# Mutating a nanobody against a LysR-type domain

The starting design is a nanobody that sits against a helical face of an HTH lysR-type domain-containing protein from a Clostridiales bacterium. Every structure and binding outcome here is computed, and none has been measured.

Target sequence: MYTKVRVTLRNDDCEHEGHGFGRGIELLLAGVERHGSLNRAAKEMGMAYSKAWRIIKQAEEEFHIELLSRDGPHGSTLTEEGRVLFGRYVEMLHAAEQGALAVFDKYYKDIR

Starting nanobody: EVQLVESGGGLVQAGGSLRLSCVASGITSGFFYAAWYRQPPGNERDWVATISQGGTSAADSVKGRFTVSRDNAKNTLYLQMNSLEPEDTATYYCWDALRKIWGQGTLVTVSS

The predicted pose of the binder on its target:
């Protein structure tokens, strides 16, 4: 038995139309940070480039920021605002995981 | 591609100090959310300290003795370890939480 946590960050003014900032975007942005390329990040996830681009653009629209900037002909990089939001998301996810583990251990730590 | 390389480990007597370094190589914009972990011989990897945009935090067992810091102009994360105890003996690992990559580890041995 184990626990798994998902966190989605939403903007209040997009309650019915946005998809939020969640695991899909987190993994895409991590890949961009490793490769400098959204296309390579999407390939790692088995995702079409057009879908990855749409996911990024929808989040940019929801949060009113740019997440990525074009890095000349060689790919994409996170913007400063993008890294701030991404870093805060990762911190929130870690805190939620630790909270879930604490409760999980209270009831299930003796199960191996 | 980004790689993390730890250094600064070694043999030190109890009460001594060491400063560990973690250098990010490749194309990088520095450390935004990063941590140190340690794995004592025959044990699981334990969280030691974290640095994020909001500041730093440390495990209770090392609070006041260990300080995490960074110098993003040098793409380097640091762990200053003071008042070392034999229980601090472990392999210390650098973790970049945004890029989801680990370093190779550096061994610290604290003798009584």
């Amino acid at each position: 038995m184990y626990t798994k946590v998902r966190v989605t960050l939403r903007n209040d003014d997009c309650e019915h139309e946005g998809h939020g900032f969640g695991r899909g975007i987190e993994l895409l942005l991590a890949g961009v940070e490793r490769h400098g390329s959204l296309n390579r990040a999407a390939k790692e996830m088995g995702m079409a480039y057009s879908k990855a681009w749409r996911i990024i653009k929808q989040a940019e629209e929801e949060f009113h920021i740019e997440l990525l900037s074009r890095d000349g002909p060689h790919g994409s990089t996170l913007t400063e605002e993008g890294r701030v939001l991404f870093g805060r998301y990762v911190e929130m996810l870690h805190a939620a995981e630790q909270g879930a583990l604490a409760v999980f251990d209270k009831y299930y730590k003796d199960i191996r | 591609e980004v790689q993390l390389v730890e250094s600064g480990g070694g043999l030190v007597q109890a009460g001594g100090s060491l400063r560990l370094s973690c250098v990010a190589s490749g194309i990088t914009s520095g450390f935004f959310y990063a941590a140190w972990y340690r794995q004592p011989p025959g044990n699981e990897r334990d969280w030691v300290a974290t640095i994020s945009q909001g500041g730093t935090s440390a495990a209770d067992s090392v609070k006041g003795r260990f300080t995490v810091s960074r110098d993003n102009a040098k793409n380097t994360l640091y762990l200053q370890m003071n008042s070392l105890e034999p229980e601090d003996t472990a392999t210390y690992y650098c973790w970049d939480a945004l890029r989801k990559i680990w370093g190779q580890g550096t061994l610290v041995t604290v003798s009584s």

Residues are numbered sequentially along each chain, without an antibody numbering scheme. In CDR3, the binder's L98 rests on target F86 and V90, while R99 and K100 form salt bridges with target E33 and E26, respectively. In CDR1, S29 and F32 meet target R83, and Y33 lies on target V90 and E91. Q53 in CDR2 touches target V84, and framework residue E1 reaches target H35 and R40.

Each mutant is built from and compared with the parent, meaning the best design so far.

## K100Q

Binder K100 lies against target E26 and L27, pairing its charge with the glutamate. Replacing it with glutamine is predicted to improve binding, and this mutant becomes the parent.

Q100 hydrogen bonds to E26 and rests on target A30, while binder L98 gains contact with target R83. A neutral amide may simply fit better here, since a salt bridge does not always repay the cost of stripping water from its charges.

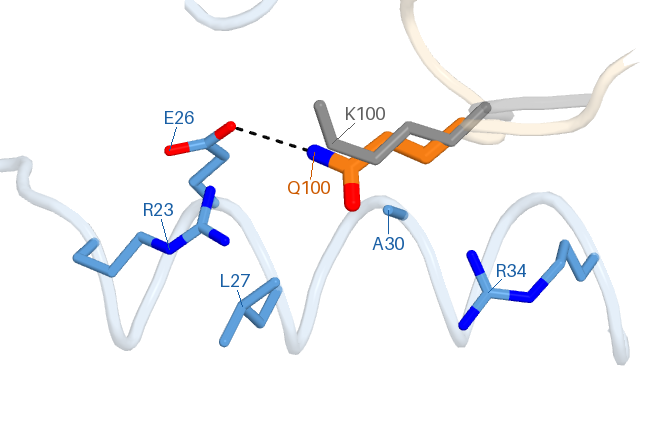
K100Q near target E26, L27 and A30, with the old side chain in gray, the new one in orange and target residues in blue. Each close-up shows one of several predicted models, with close polar atoms joined by dashes; some don't hold up in repeat predictions, and the text doesn't count them.

## L98Y

The parent's L98 nestles against target R83, F86 and V90. With tyrosine there, the modelled interface deteriorates sharply.

The mutant cannot be placed reliably on the target, so there are no new contacts to read. The long, rigid ring is probably a poor fit for the space leucine occupies.

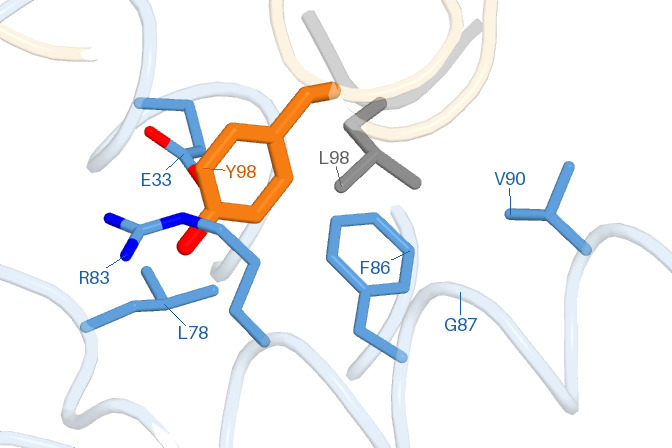
L98Y laid onto the parent's pose, beside target R83, F86 and V90.

## Q53W

In CDR2, Q53 only grazes target V84, G87 and R88. Tryptophan at this position is predicted to impair binding severely.

No dependable binding pose emerges. Light contact need not mean spare room, and the bulky indole may crowd the target helix.

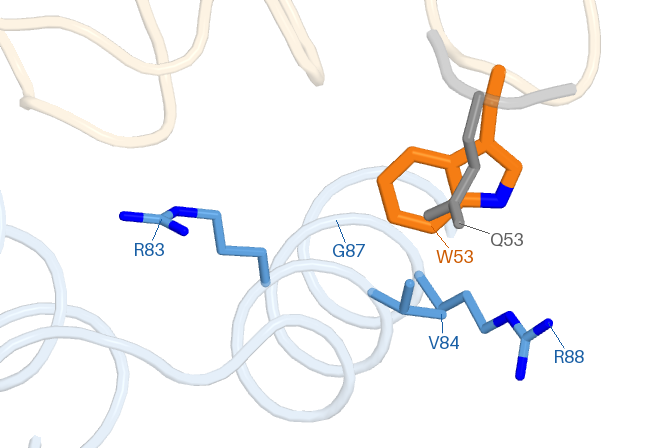
Q53W with target R83, V84, G87 and R88.

## A97G

Binder A97, in CDR3, brushes target V90. When glycine removes its methyl group, the modelled interface improves, and A97G is carried forward.

G97 remains just as marginal a contact. Elsewhere, binder S52 gains a hydrogen bond to target E91 and Q100 settles against target E26, although L98 leaves V90. Glycine's backbone freedom may let the loop, and the nanobody with it, sit more comfortably.

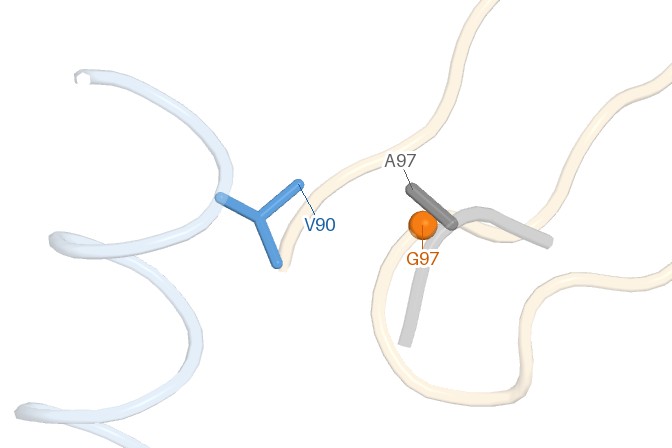
A97G next to target V90.

## Y33F

The ring of binder Y33 lies across target V90, E91 and H94. Phenylalanine, which lacks the hydroxyl, is predicted to improve binding, so it joins the parent.

F33 keeps the same partners. Around it, binder W47 meets target Q98, T50 hydrogen bonds to target H94, and S52 presses against target E91. The ring appears to be the useful part, and losing the hydroxyl may allow a closer approach.

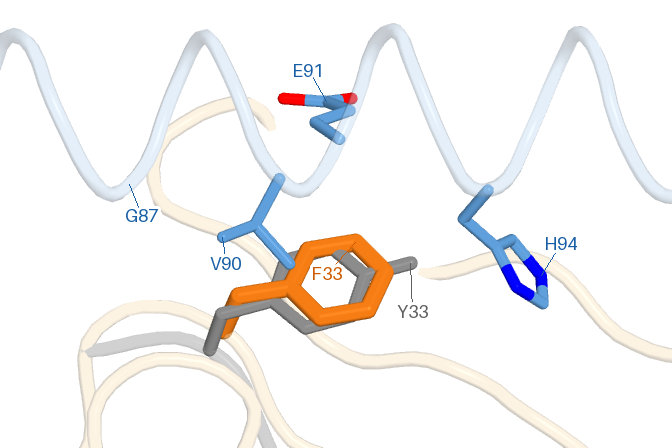
Y33F against target G87, V90, E91 and H94.

## R99K

Binder R99 lies along target E33 and R34, with a salt bridge to the first and a backbone hydrogen bond to the second. It also sits near the like charge of target R83. Lysine leaves the modelled interface about as good as before, and the parent stays.

K99 preserves both bonds, which probably explains the tie. Binder S29 gains a hydrogen bond to E33, while F32 loses contact with target V84.

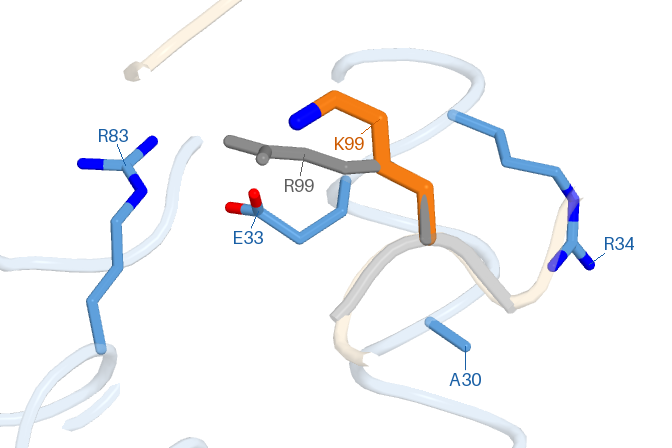
R99K among target A30, E33, R34 and R83.

## S52Q

S52 in CDR2 touches target E91 and hydrogen bonds to it. Lengthening it to glutamine is predicted to impair binding.

Q52 makes the same interactions, so the local contacts do not explain the result. Binder S29 does lose its packing against target R83, which hints that the longer side chain nudges the nanobody.

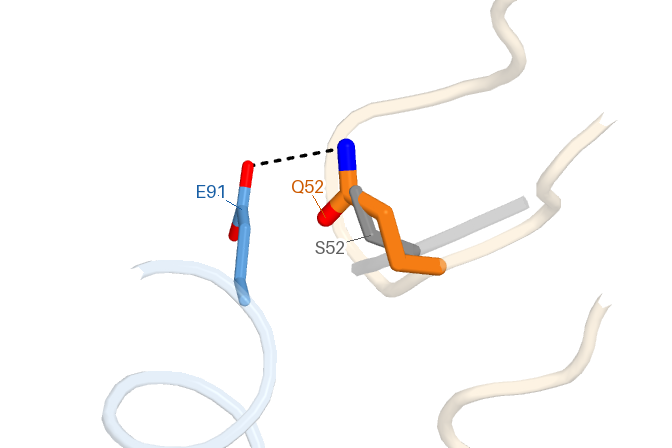
S52Q beside target E91.

## Q53I/L98K/R99Y

In the parent, Q53 hydrogen bonds to the backbone of target V84, L98 rests on target R83 and F86, and R99 engages target E33 and R34. With isoleucine, lysine and tyrosine in their places, the modelled interface deteriorates badly.

The mutant has no reliable pose, and the blame cannot be divided. One plausible contributor is K98, which brings a positive charge into a hydrophobic contact beside R83.

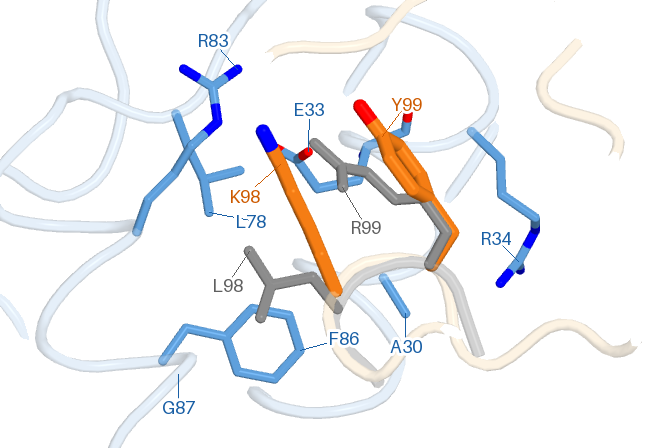
L98K and R99Y laid onto the parent's pose, near target E33, R34, R83 and F86.

## R99F

Here binder R99, the salt bridge partner of target E33, becomes an uncharged phenylalanine. Predicted binding is essentially unchanged, so the parent keeps its arginine.

F99 still lies against target E33 and R34 and retains the backbone hydrogen bond to R34. Binder V2 loses contact with R34, and S29 loses its hydrogen bond to target R83. The salt bridge seems dispensable when packing and the backbone bond remain.

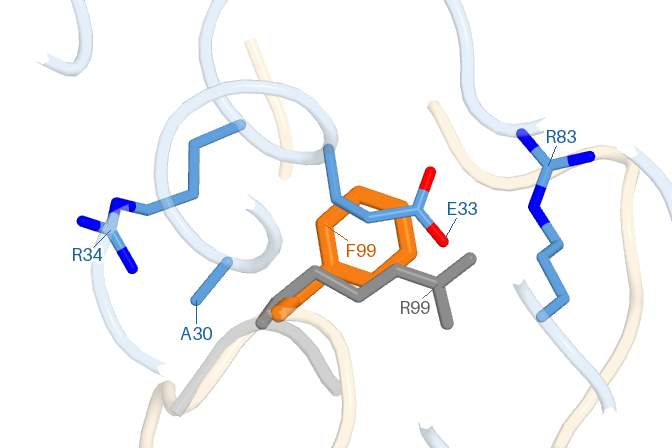
R99F with target A30, E33, R34 and R83.

## F32D/L98N/R99A

Binder F32 covers target R83 and V84, L98 sits on target R83 and F86, and R99 holds target E33 and R34. Changing them to aspartate, asparagine and alanine is predicted to impair binding greatly.

The prediction does not settle on a trustworthy pose. Stripping so much packing surface from around R83 is a likely cause, though no single mutation is isolated.

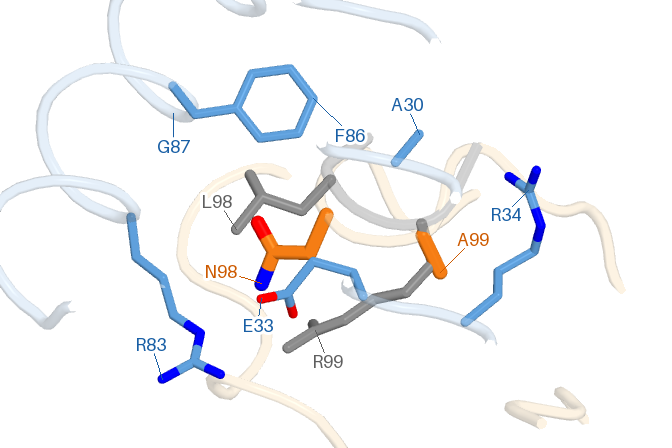
L98N and R99A laid onto the parent's pose, with target E33, R34, R83 and F86.

## G30S/Q53D/R99K

Binder G30 has no consistent partner, Q53 bonds to the backbone of target V84, and R99 pairs with target E33. With serine, aspartate and lysine at these positions, the modelled interface improves. All three mutations pass into the parent.

S30 makes a backbone hydrogen bond to target R83. D53 forms a salt bridge with target R88 despite the nearby negative charge of target E91, and K99 keeps the arginine's interactions. Binder S29 and Y37 gain hydrogen bonds to target E33 and H94, respectively, and F32 reaches target G87. In exchange, binder T50 loses its bond to H94, and S29 and S52 lose some packing.

Since R99K alone makes little difference, the gain probably involves G30S, Q53D or both.

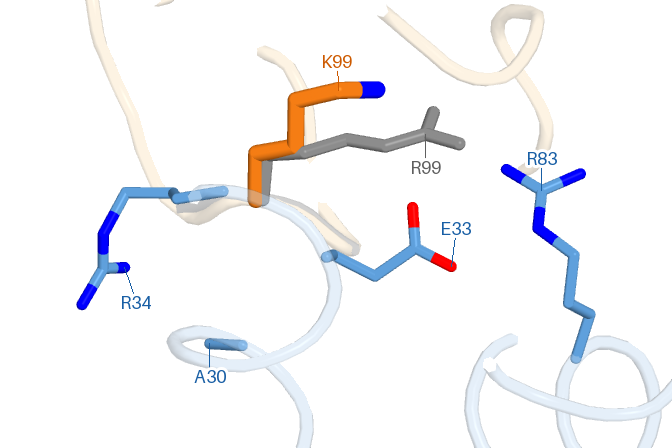
The R99K mutation of this mutant, near target A30, E33, R34 and R83.

## S30G/F33P/S52N

The parent's S30 bonds to target R83, F33 spans target V90, E91 and H94, and S52 bonds to E91. Substituting glycine, proline and asparagine is predicted to impair binding heavily.

G30 has no stable contact, and P33 touches target G87 and V90 but misses E91 and H94. Binder S29 also loses its hydrogen bonds. N52 bonds to both G87 and E91, and binder W47 and T50 bond to H94, but these gains apparently cannot offset a disturbed CDR1.

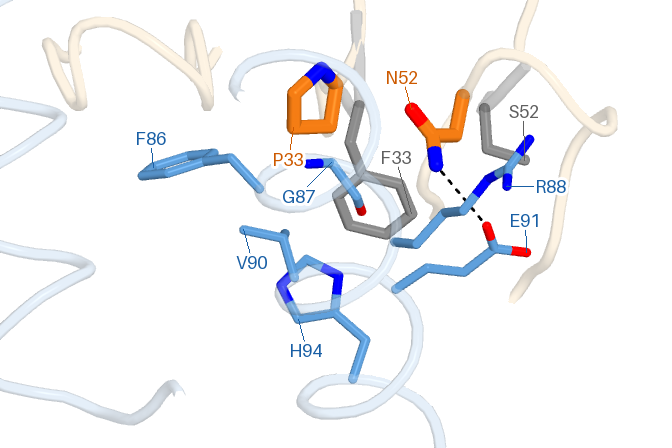
F33P and S52N near target G87, V90, E91 and H94.

## F32L

Binder F32 now stretches over target R83, V84 and G87. With leucine, the modelled interface neither improves nor deteriorates appreciably, and the parent retains F32.

L32 touches only R83. That suggests the ring's extra reach adds little, provided a hydrophobic side chain still lies against the arginine.

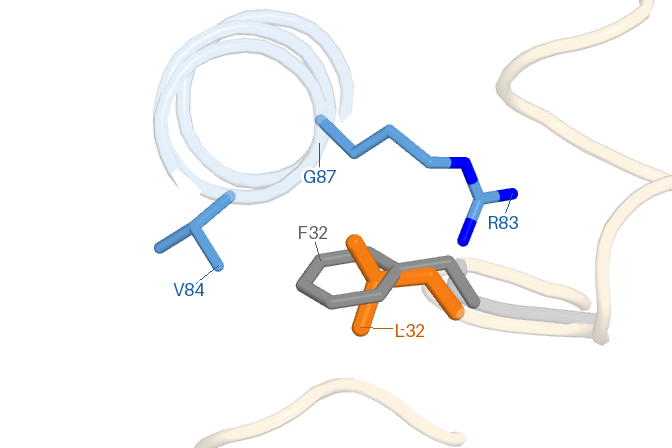
F32L beside target R83, V84 and G87.

## S29T/D53N/W95I

Binder S29 hydrogen bonds to target E33 and R83, D53 pairs with target R88, and W95 in CDR3 leans on target V90. When they become threonine, asparagine and isoleucine, the modelled interface deteriorates steeply.

The nanobody shifts, and none of the new residues keeps a lasting contact. Binder S30 and L98 lose their hold on R83, and Y37 loses its bond to target H94. Altering all three loops may remove too many supports at once, but their separate effects are unknown.

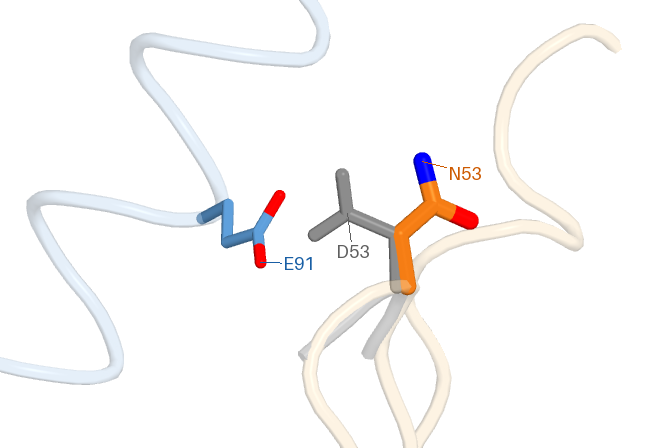
D53N near target E91, with the parent laid onto the mutant's pose.

## Q100V

Binder Q100 hydrogen bonds to target E26 and lies against both E26 and A30. Valine here is predicted to impair binding.

V100 merely skims target A30 and R34. Binder W95 trades target V90 for H94, and L98 loses contact with target G87. Lysine and glutamine both offer E26 a polar tip, whereas valine has none and is probably too short to reach it.

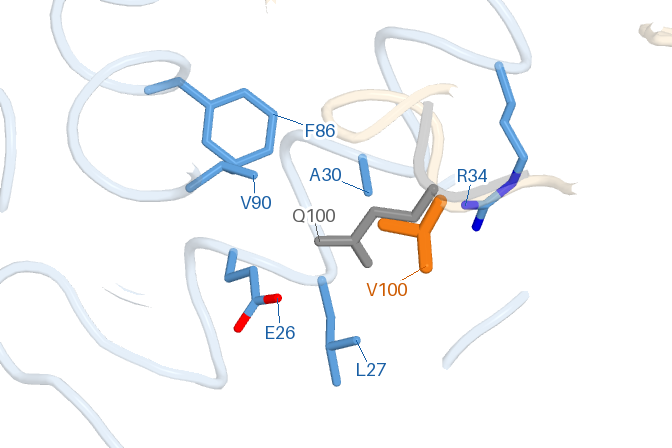
Q100V among target E26, L27, A30 and R34.

## S52T

Binder S52 hydrogen bonds to target E91, and threonine keeps the hydroxyl while adding a methyl group. This mutation is predicted to impair binding severely.

T52 hardly reaches E91, and the hydrogen bonds from binder S29 and S30 disappear, although T28 gains one to the backbone of target E33. Branching close to the backbone may force the loops out of position. Together with S52Q, this suggests little tolerance for anything larger than serine.

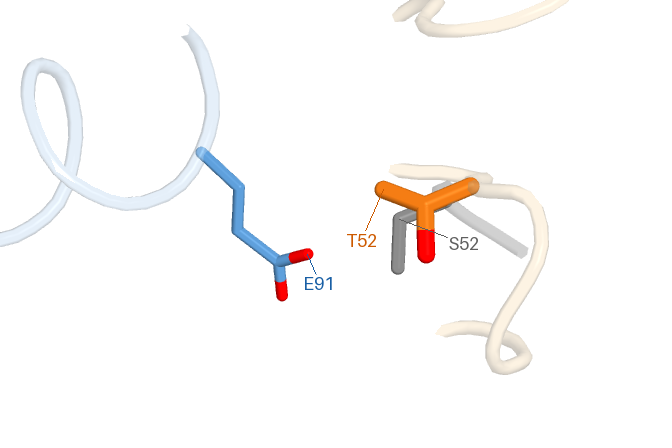
S52T next to target E91.

## L98S

The parent's L98 is tucked among target E33, R83, F86 and G87. Shrinking it to serine makes the modelled interface deteriorate drastically.

No credible pose remains. A small polar side chain probably leaves the site unfilled, and with tyrosine also faring poorly, both size and hydrophobic character seem to matter.

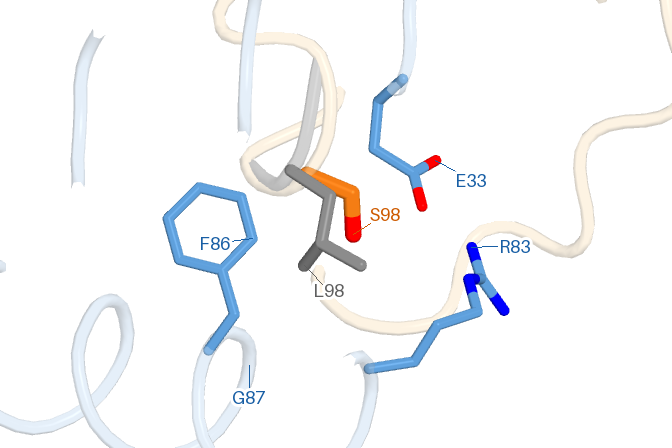
L98S laid onto the parent's pose, with target E33, R83, F86 and G87.

## The final design

The best design is the G30S/Q53D/R99K mutant, which also inherits K100Q, A97G and Y33F. It is predicted to bind far better than the starting nanobody, and its interface is modelled with confidence.

Final sequence: EVQLVESGGGLVQAGGSLRLSCVASGITSSFFFAAWYRQPPGNERDWVATISDGGTSAADSVKGRFTVSRDNAKNTLYLQMNSLEPEDTATYYCWDGLKQIWGQGTLVTVSS

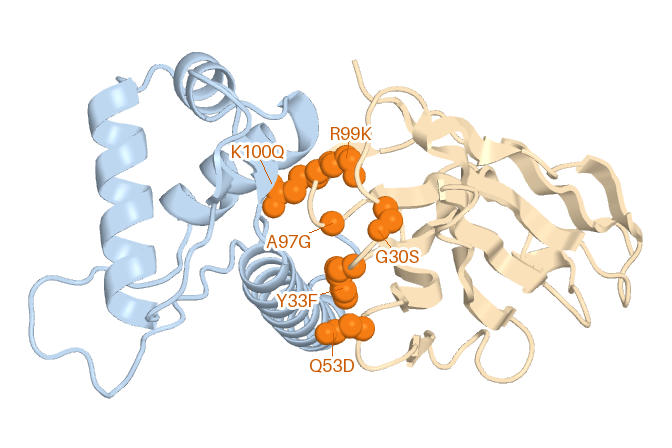
The final complex, with the target in pale blue, the binder in pale orange and the side chains that differ from the start as orange spheres.

## What this target wants from a binder

The predictions favor well-fitted hydrophobic side chains along the target helix that carries R83 to H94. Binder position 98 appears to be the anchor, with leucine against target R83, F86 and G87. Position 33 prefers phenylalanine to tyrosine over target V90, E91 and H94, while position 32 accepts phenylalanine or leucine. Glycine is preferred to alanine at 97, perhaps for its flexibility.

Around that core, the predictions favor polar groups with the right reach: serine at binder position 52 for target E91, and glutamine at 100 for target E26. The best design also sets S29 and S30 against target R83 and D53 against target R88, though their individual contributions are not isolated. Its framework adds Y37 and W47 at target H94, and a salt bridge from D46 to target R112. Position 99 is more forgiving, as arginine, lysine and phenylalanine all keep the backbone bond to target R34.

On this evidence, the changes to avoid in the binder are a bulky aromatic or polar residue at 98, anything larger than serine at 52, tryptophan at 53, a short nonpolar residue at 100, and combinations that strip contacts from several loops at once.